# Interface edits in an antibody Fv designed against urease

Target, urease: MLQLRPNCECCDRDLAPGSRDAMICTFECTFCADCADTRFQGACPNCGGELVRRPVRPASKLETYPASQERVRKPHPECAAA

Starting Fv, numbered sequentially along each chain: VH: QVQLVQSGAEVKKPGSSVKVSCKASGGTDSSGRVSWVRQAPGQGLEWMGWIFPYNGVTNYAQKFQGRVIITADESSNTAYMELNSLKSEDTAVYYCAKSALEIDKKTKKKVAVDMDIWGQGTMVTVSS VL: DIVLTQTPLSLPVSLGDQASISCRSSQSLLSSNGTNRLHWYLQKPGQSPKLLIYKVSNRASGVPDRFSGSGSGTDFTLKISRVEAEDLGVYFCSQNLRGTPPTFGAGTKLELK

The predicted pose of the binder on its target:
């Protein structure tokens, strides 16, 4: 099941389950669209693969299948550069 | 300003391997991924792959998967590209290029731009 | 892979002319945050490529303001308002839209008449 992480791994910005600004890789590492563009130029620093827009889970499904509450943040050098 | 200095030209026999180095020096920003791009004589540019130097994560172009190995030694600020099983078609200039920070003139914020700074190139000639 | 088609392949000019180079992409280069990931490089004879313009219209550090870029989606243009001798060489467009390998156009040679 797709994990809906609550924050950008780079800047720690909140990414609600309904957000259209969340970007993910195939391993569900999660970044906001701005960091994905301006820090990583579309490549995930954890796997080297693509970052794509995270699908929004319909609100009616969130009650049974809630978003993750686990905040992940890593000290990627690209994140400190600005 | 960051500068990328590559190892010298090489002449290789078919079936052998080459390892090209790319050392980053100068400037205050050495973070960001390093790409390898080649240019055969009279031809355009061909991306081979990239590496994030601080964690060793790579992505290779499908054409080179299984023949290319890209590595980095963070302690020496040096990336390497090794190409195995060389053929005459691999005769080219090999460039390293890295992401660097540019300043957005409207917002005054720094943004990373891939393949911003390039090394001088390394000619690899594969002949019998 | 995304194909970039440049026109013309050769552009003869006199010094002081305006020059215009086109790059057409096989797919839209618009990313999900609203930016088009199309870039321009100049390769002078015997030199490595040098970044001129990133994300369509942003000049890289040290690039004179006679260089400008425009376009969106699939059609992009590089313009030089007054060609100088140091501008001669081969111009490449490139794309790095997320999820695809970076690719380059075949190049446009800017040369004296």

All structures and outcomes here are computed predictions, not experimental measurements.

## CDR-H1, CDR-H2 and the VL loops

Round 1 combines VH G32S with VL N96G. VH Gly32 only grazes target Glu78, as VL Asn96 does target Gln41. The pair is predicted to boost binding, and this design becomes the incumbent, the one on which further edits are made. VH Ser32 has no stable contact and VL Gly96 stays marginal, but target Gln41 trades its contacts with VH Ser99 and Asp114 for a hydrogen bond with VH Arg33. VL Ser32 also gains packing against target Arg53, while VL Asn33 loses its hydrogen bond to target Asp37. The benefit seems indirect and cannot be assigned to either edit.

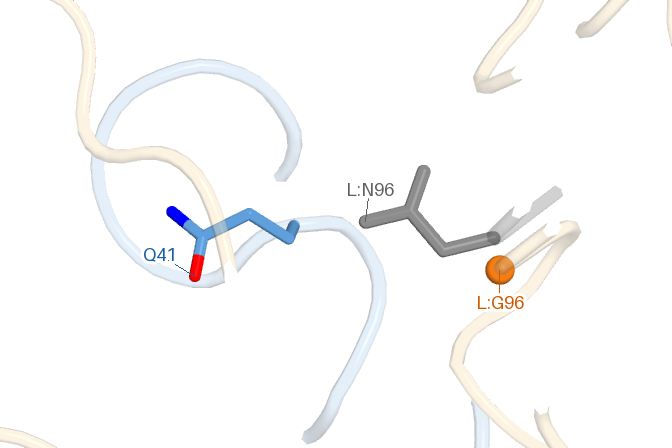
VL N96G beside target Gln41, with the old side chain in gray, the new in orange and the target in blue. Here and below, any dashes link polar atoms that lie close in one sampled model; the text follows the consensus of the predictions, so the two can differ.

Round 2 introduces VH Y54R and VL T100Y. VH Tyr54 hydrogen-bonds to target His76 and Glu78 and rests against Pro77 and Glu78, while VL Thr100 skims target Gly48, Gly49 and Glu50. Together the edits are predicted to be very harmful, and both are dropped. The complex cannot be modelled reliably, so the new contacts are unknown. Losing the well-connected tyrosine is a plausible cause, although added bulk in VL could also contribute.

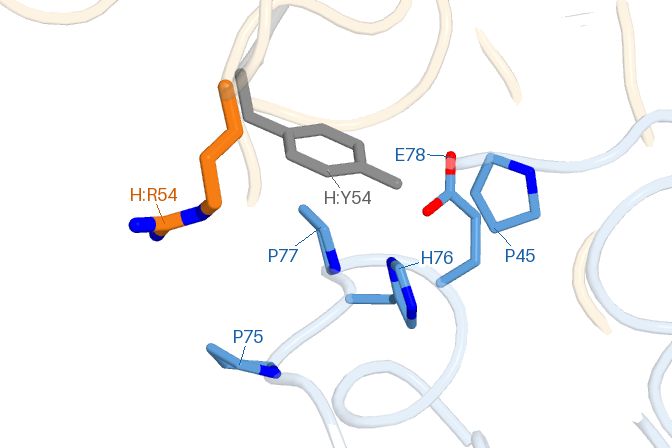
VH Y54R with target Pro45, Pro75, His76, Pro77 and Glu78.

In round 3, VH V57I accompanies VL N33L. VH Val57 lies against target Asn46 and Cys47, and VL Asn33 lightly touches target Ala33 and Asp37. The combination is predicted to diminish binding sharply, so the incumbent stands. No trustworthy binding geometry emerges, leaving no contacts to explain why such modest changes in size cost so much.

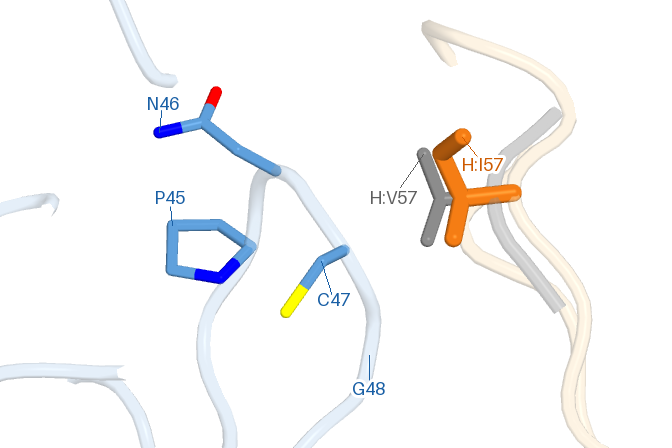
VH V57I with the target loop from Pro45 to Gly48.

Round 4 changes two CDR-H2 aromatics through VH W50E and F52W. VH Trp50 sits against target Ala43, and VH Phe52 against target Cys44 and Pro45. This pair is predicted to be severely harmful and is not kept. The binder's placement is too uncertain to read contacts from. A carboxylate may be a poor substitute for an indole beside alanine, or the larger ring at VH position 52 may crowd the target loop.

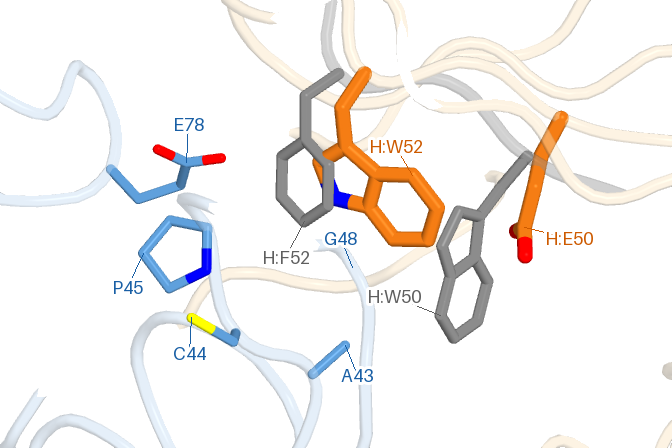
VH W50E and F52W with target Ala43, Cys44, Pro45, Gly48 and Glu78.

Round 5 pairs VH W50N with VL R98N, replacing the tryptophan on target Ala43 and an arginine that leans on target Glu50. Binding is predicted to diminish greatly, and the incumbent is retained. VH Asn50 finds no lasting partner, and VH Tyr54 leaves target Glu78 for the Pro45 backbone. VL Asn98 still meets target Glu50, adding contact with Gly42 and a hydrogen bond to the Gln41 backbone. Loss of the indole is the common thread with round 4 and a likely cause, though neither round isolates it.

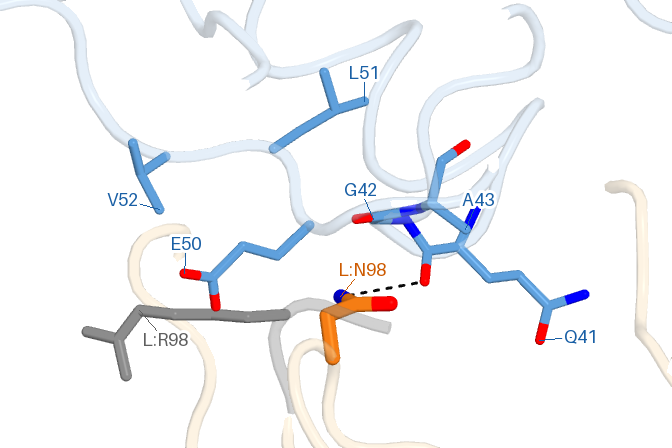
VL R98N with target Gln41, Gly42, Ala43 and Glu50.

## The target loop around Gln41 and Pro45

Round 6 makes the single edit VL G99L, at a CDR-L3 glycine that brushes target Gln41, Gly42 and Ala43. It is predicted to be very harmful and is discarded. The leucine settles against target Glu50 instead, and VH Asn59 loses its packing with target Gly48. Glycine probably permits a close approach or a backbone shape that a bulky residue cannot match.

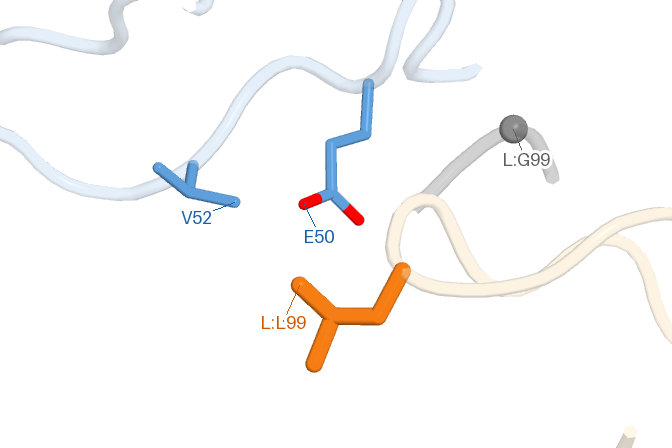
VL G99L near target Glu50 and Val52, with the old binder laid onto the new pose.

Round 7 tests VH S99N in CDR-H3, where the serine now makes only glancing contact with target Gln41. The edit is predicted to diminish binding, and serine stays. VH Asn99 hydrogen-bonds to target Gln41 and VH Asp114 regains contact with it, but the bond that VH Arg33 gained in round 1 disappears. The new hydrogen bond thus replaces an existing one, and the larger side chain may fit less comfortably.

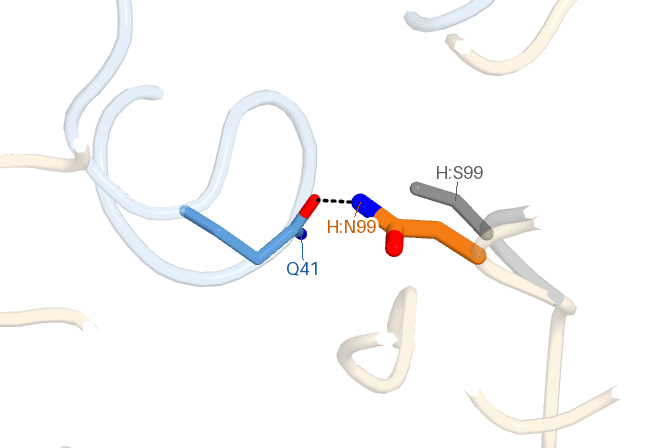
VH S99N beside target Gln41.

Round 8 applies VH F52R to the phenylalanine that covers target Cys44 and Pro45. The change is predicted to be helpful and enters the incumbent. VH Arg52 still lies against target Pro45, and it adds hydrogen bonds to the Pro45 backbone and His76, plus a salt bridge with Glu78. VH Trp50 gains contact with target Gly48, while VH Tyr54 releases target Glu78 and VH Arg33 releases the target Phe40 backbone. Arginine likely suits this mixed surface because its aliphatic stem can preserve packing while its charged tip reaches polar groups that a phenyl ring cannot hydrogen-bond to.

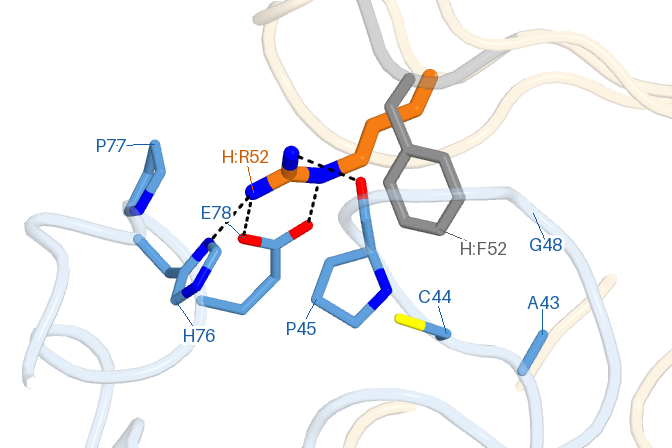
VH F52R with target Cys44, Pro45, His76 and Glu78.

Round 9 brings VH S99I to the serine at the fringe of target Gln41. Isoleucine is predicted to be harmful here and is not adopted. It engages Gln41 no more than serine does. Elsewhere, VL Asn33 gains packing with target Asp37 and VL Ser32 loses it with target Arg53. Since polar and nonpolar replacements both fall short, small size may be what matters at this position.

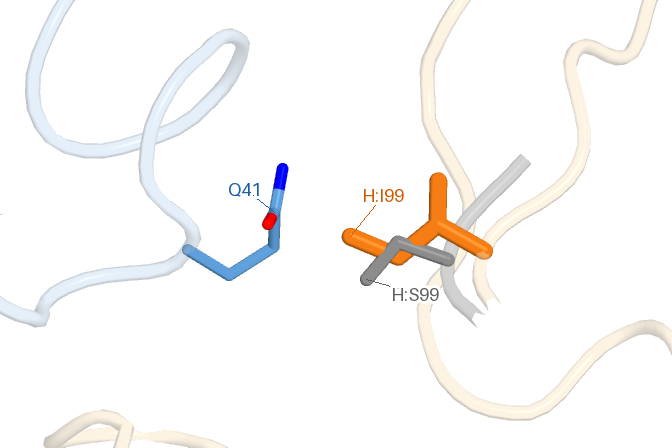
VH S99I beside target Gln41.

## The surface around target Thr38 and Glu78

Round 10 joins VH S32G, a reversion, with VH A112L. VH Ser32 has no persistent partner, whereas VH Ala112 uses its backbone to hydrogen-bond with target Gln41 and the backbone of target Thr38. The two edits are predicted to boost binding, and both are carried forward. VH Leu112 keeps those bonds and lays its side chain against target Arg39 and Glu78. The VH Gly32 backbone bonds to target Glu78, and VH Arg33 recovers the target Phe40 backbone, although VH Ser31 loses packing with target Pro77. Leucine plausibly covers the aliphatic parts of two charged side chains, but both edits add contacts, so the credit cannot be divided.

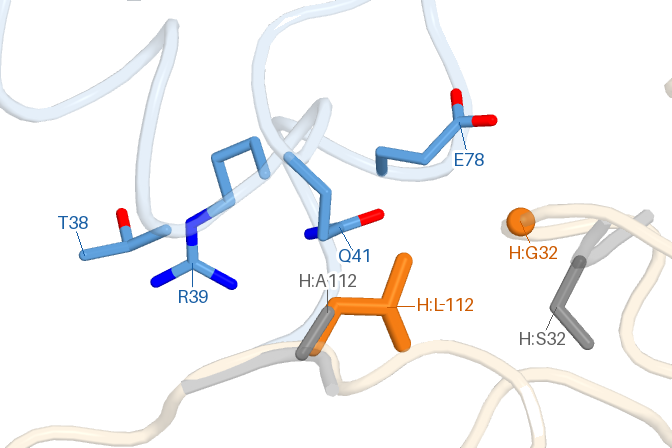
VH A112L and S32G with target Thr38, Arg39, Gln41 and Glu78.

Round 11 examines VH S31K, where the serine hydrogen-bonds to the target Pro77 backbone and touches Glu78. The edit is predicted to be harmless but brings no clear gain, so the incumbent is unchanged. Lysine lies along both target residues without the hydrogen bond, and VH Lys110 loses its backbone bond to target Arg39. The added packing may roughly offset these losses.

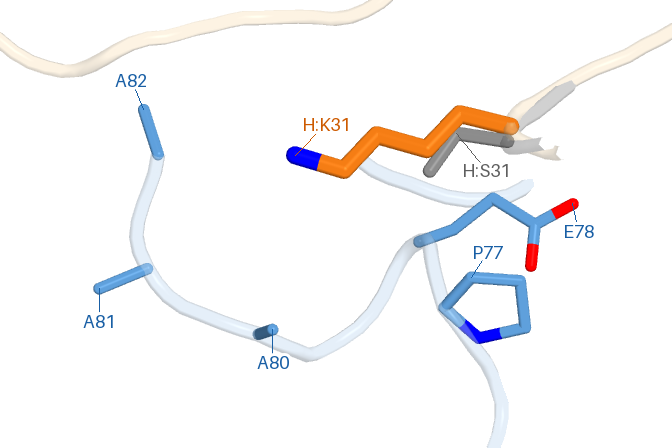
VH S31K with target Pro77, Glu78 and Ala80 to Ala82.

In round 12, VH V111I enlarges a valine that rests on target Thr38. The predicted effect is neutral, and valine remains. Isoleucine makes the same contact, while VL Asn33 loses a hydrogen bond to the target Ala33 backbone. The extra carbon apparently finds little more to cover.

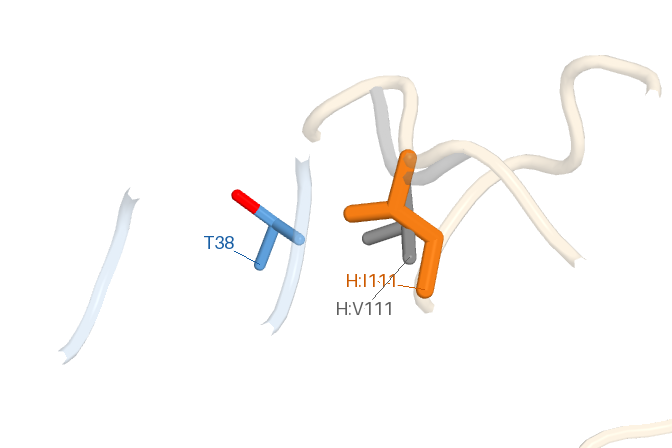
VH V111I beside target Thr38.

Round 13 uses VH S31G to remove the serine side chain next to target Pro77 and Glu78. This is predicted to be harmless, without displacing the incumbent. Glycine barely reaches either residue, and the bond from VL Asn33 to target Ala33 again lapses. With serine, lysine and glycine performing alike, the contacts at VH position 31 probably contribute little.

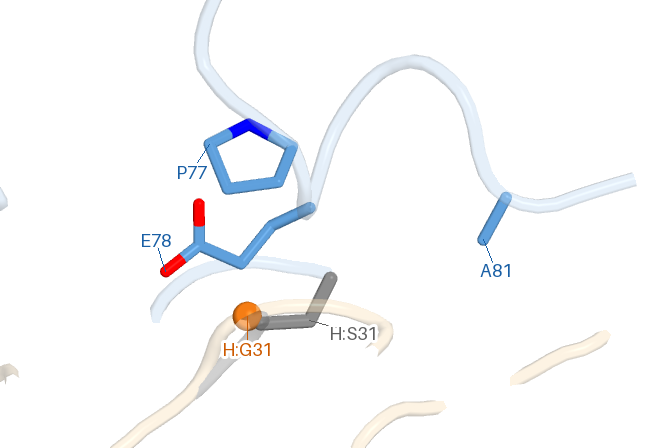
VH S31G with target Pro77, Glu78 and Ala81.

## VH and VL contacts along target Asp37 to Ala43

Round 14 couples VH L112H with VL G99Q. VH Leu112 covers target Arg39 and Glu78 and bonds through its backbone to Thr38 and Gln41, while VL Gly99 skirts target Gln41 to Ala43. Binding is predicted to diminish, and neither edit is kept. Histidine retains the leucine's contacts, but glutamine only grazes target Glu50, and neighboring VL Arg98 loses its salt bridge to that residue. Together with round 6, this suggests that replacing the glycine is costly, though a penalty from histidine cannot be excluded.

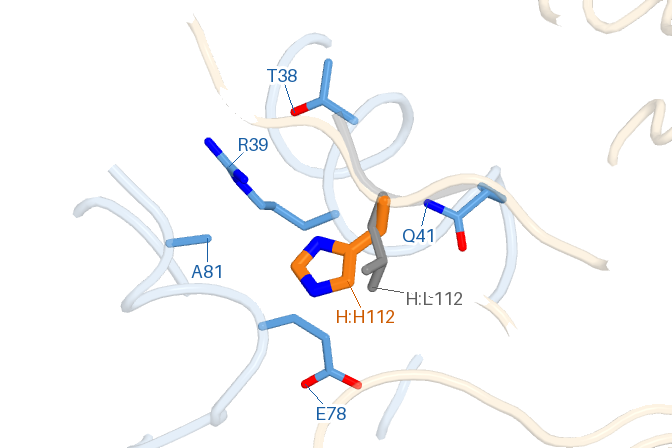
VH L112H with target Thr38, Arg39, Gln41, Glu78 and Ala81.

Round 15 combines VH Y54D and VL R37V. VH Tyr54 now hydrogen-bonds to the target Pro75 backbone and rests on Pro77, while VL Arg37 forms a salt bridge with target Asp37 and contacts Gln41. The pair is predicted to be very harmful and is set aside. Aspartate keeps only the Pro77 contact, and valine has no consistent contact with the target. VL Asn33 shifts its hydrogen bond from target Ala33 to Asp37, and VH Lys110 comes away from target Ala82. Both the lost salt bridge and a new negative charge near target Glu78 could be responsible.

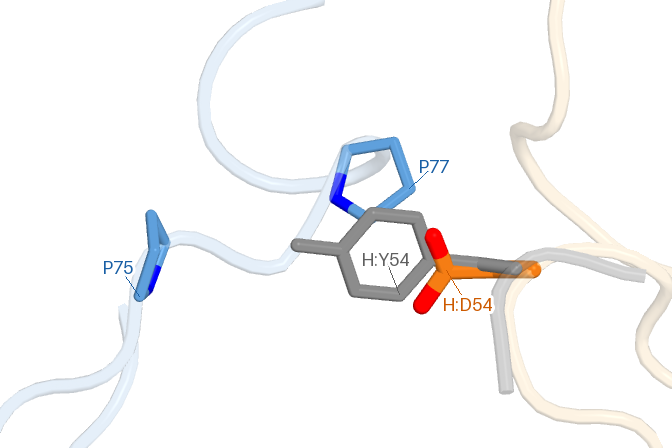
VH Y54D with target Pro75 and Pro77.

## The whole interface

The best design is the incumbent from round 10, which differs from the start by VH F52R, VH A112L and VL N96G. Together these edits are predicted to boost binding greatly, and the interface is modelled with confidence.

Final Fv: VH: QVQLVQSGAEVKKPGSSVKVSCKASGGTDSSGRVSWVRQAPGQGLEWMGWIRPYNGVTNYAQKFQGRVIITADESSNTAYMELNSLKSEDTAVYYCAKSALEIDKKTKKKVLVDMDIWGQGTMVTVSS VL: DIVLTQTPLSLPVSLGDQASISCRSSQSLLSSNGTNRLHWYLQKPGQSPKLLIYKVSNRASGVPDRFSGSGSGTDFTLKISRVEAEDLGVYFCSQGLRGTPPTFGAGTKLELK

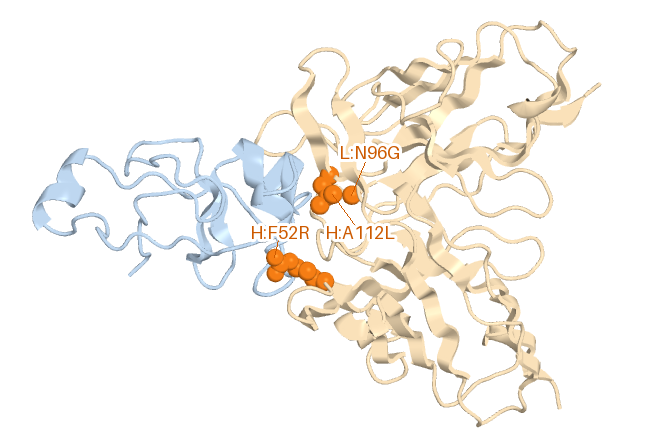
The final complex, with the target in pale blue, the binder in pale orange and side chains that differ from the start as orange spheres.

The predictions favor positive side chains facing the target's acidic residues: VH Arg52 at Glu78, VL Arg37 and Lys55 at Asp37, and VL Arg98 at Glu50. Only VH Arg52, which also engages target Pro45 and His76, is supported by an isolated edit. Along target Thr38 to Gln41, the favored design makes hydrogen bonds through the CDR-H3 backbone and VH Arg33, with aliphatic side chains at VH positions 111 and 112 supplying packing.

Small residues are preferred near target Gln41, namely serine at VH position 99 and glycine at VL position 99, even though they hardly touch the target. VH position 31 tolerates both long and minimal side chains, and VH position 111 accepts valine or isoleucine. The predictions argue against adding bulk at position 99 of either chain. More tentatively, because the evidence comes from paired edits, they favor keeping the aromatics VH Trp50 and Tyr54, preserving the VL arginines at positions 37 and 98, and avoiding the combination of VH V57I with VL N33L.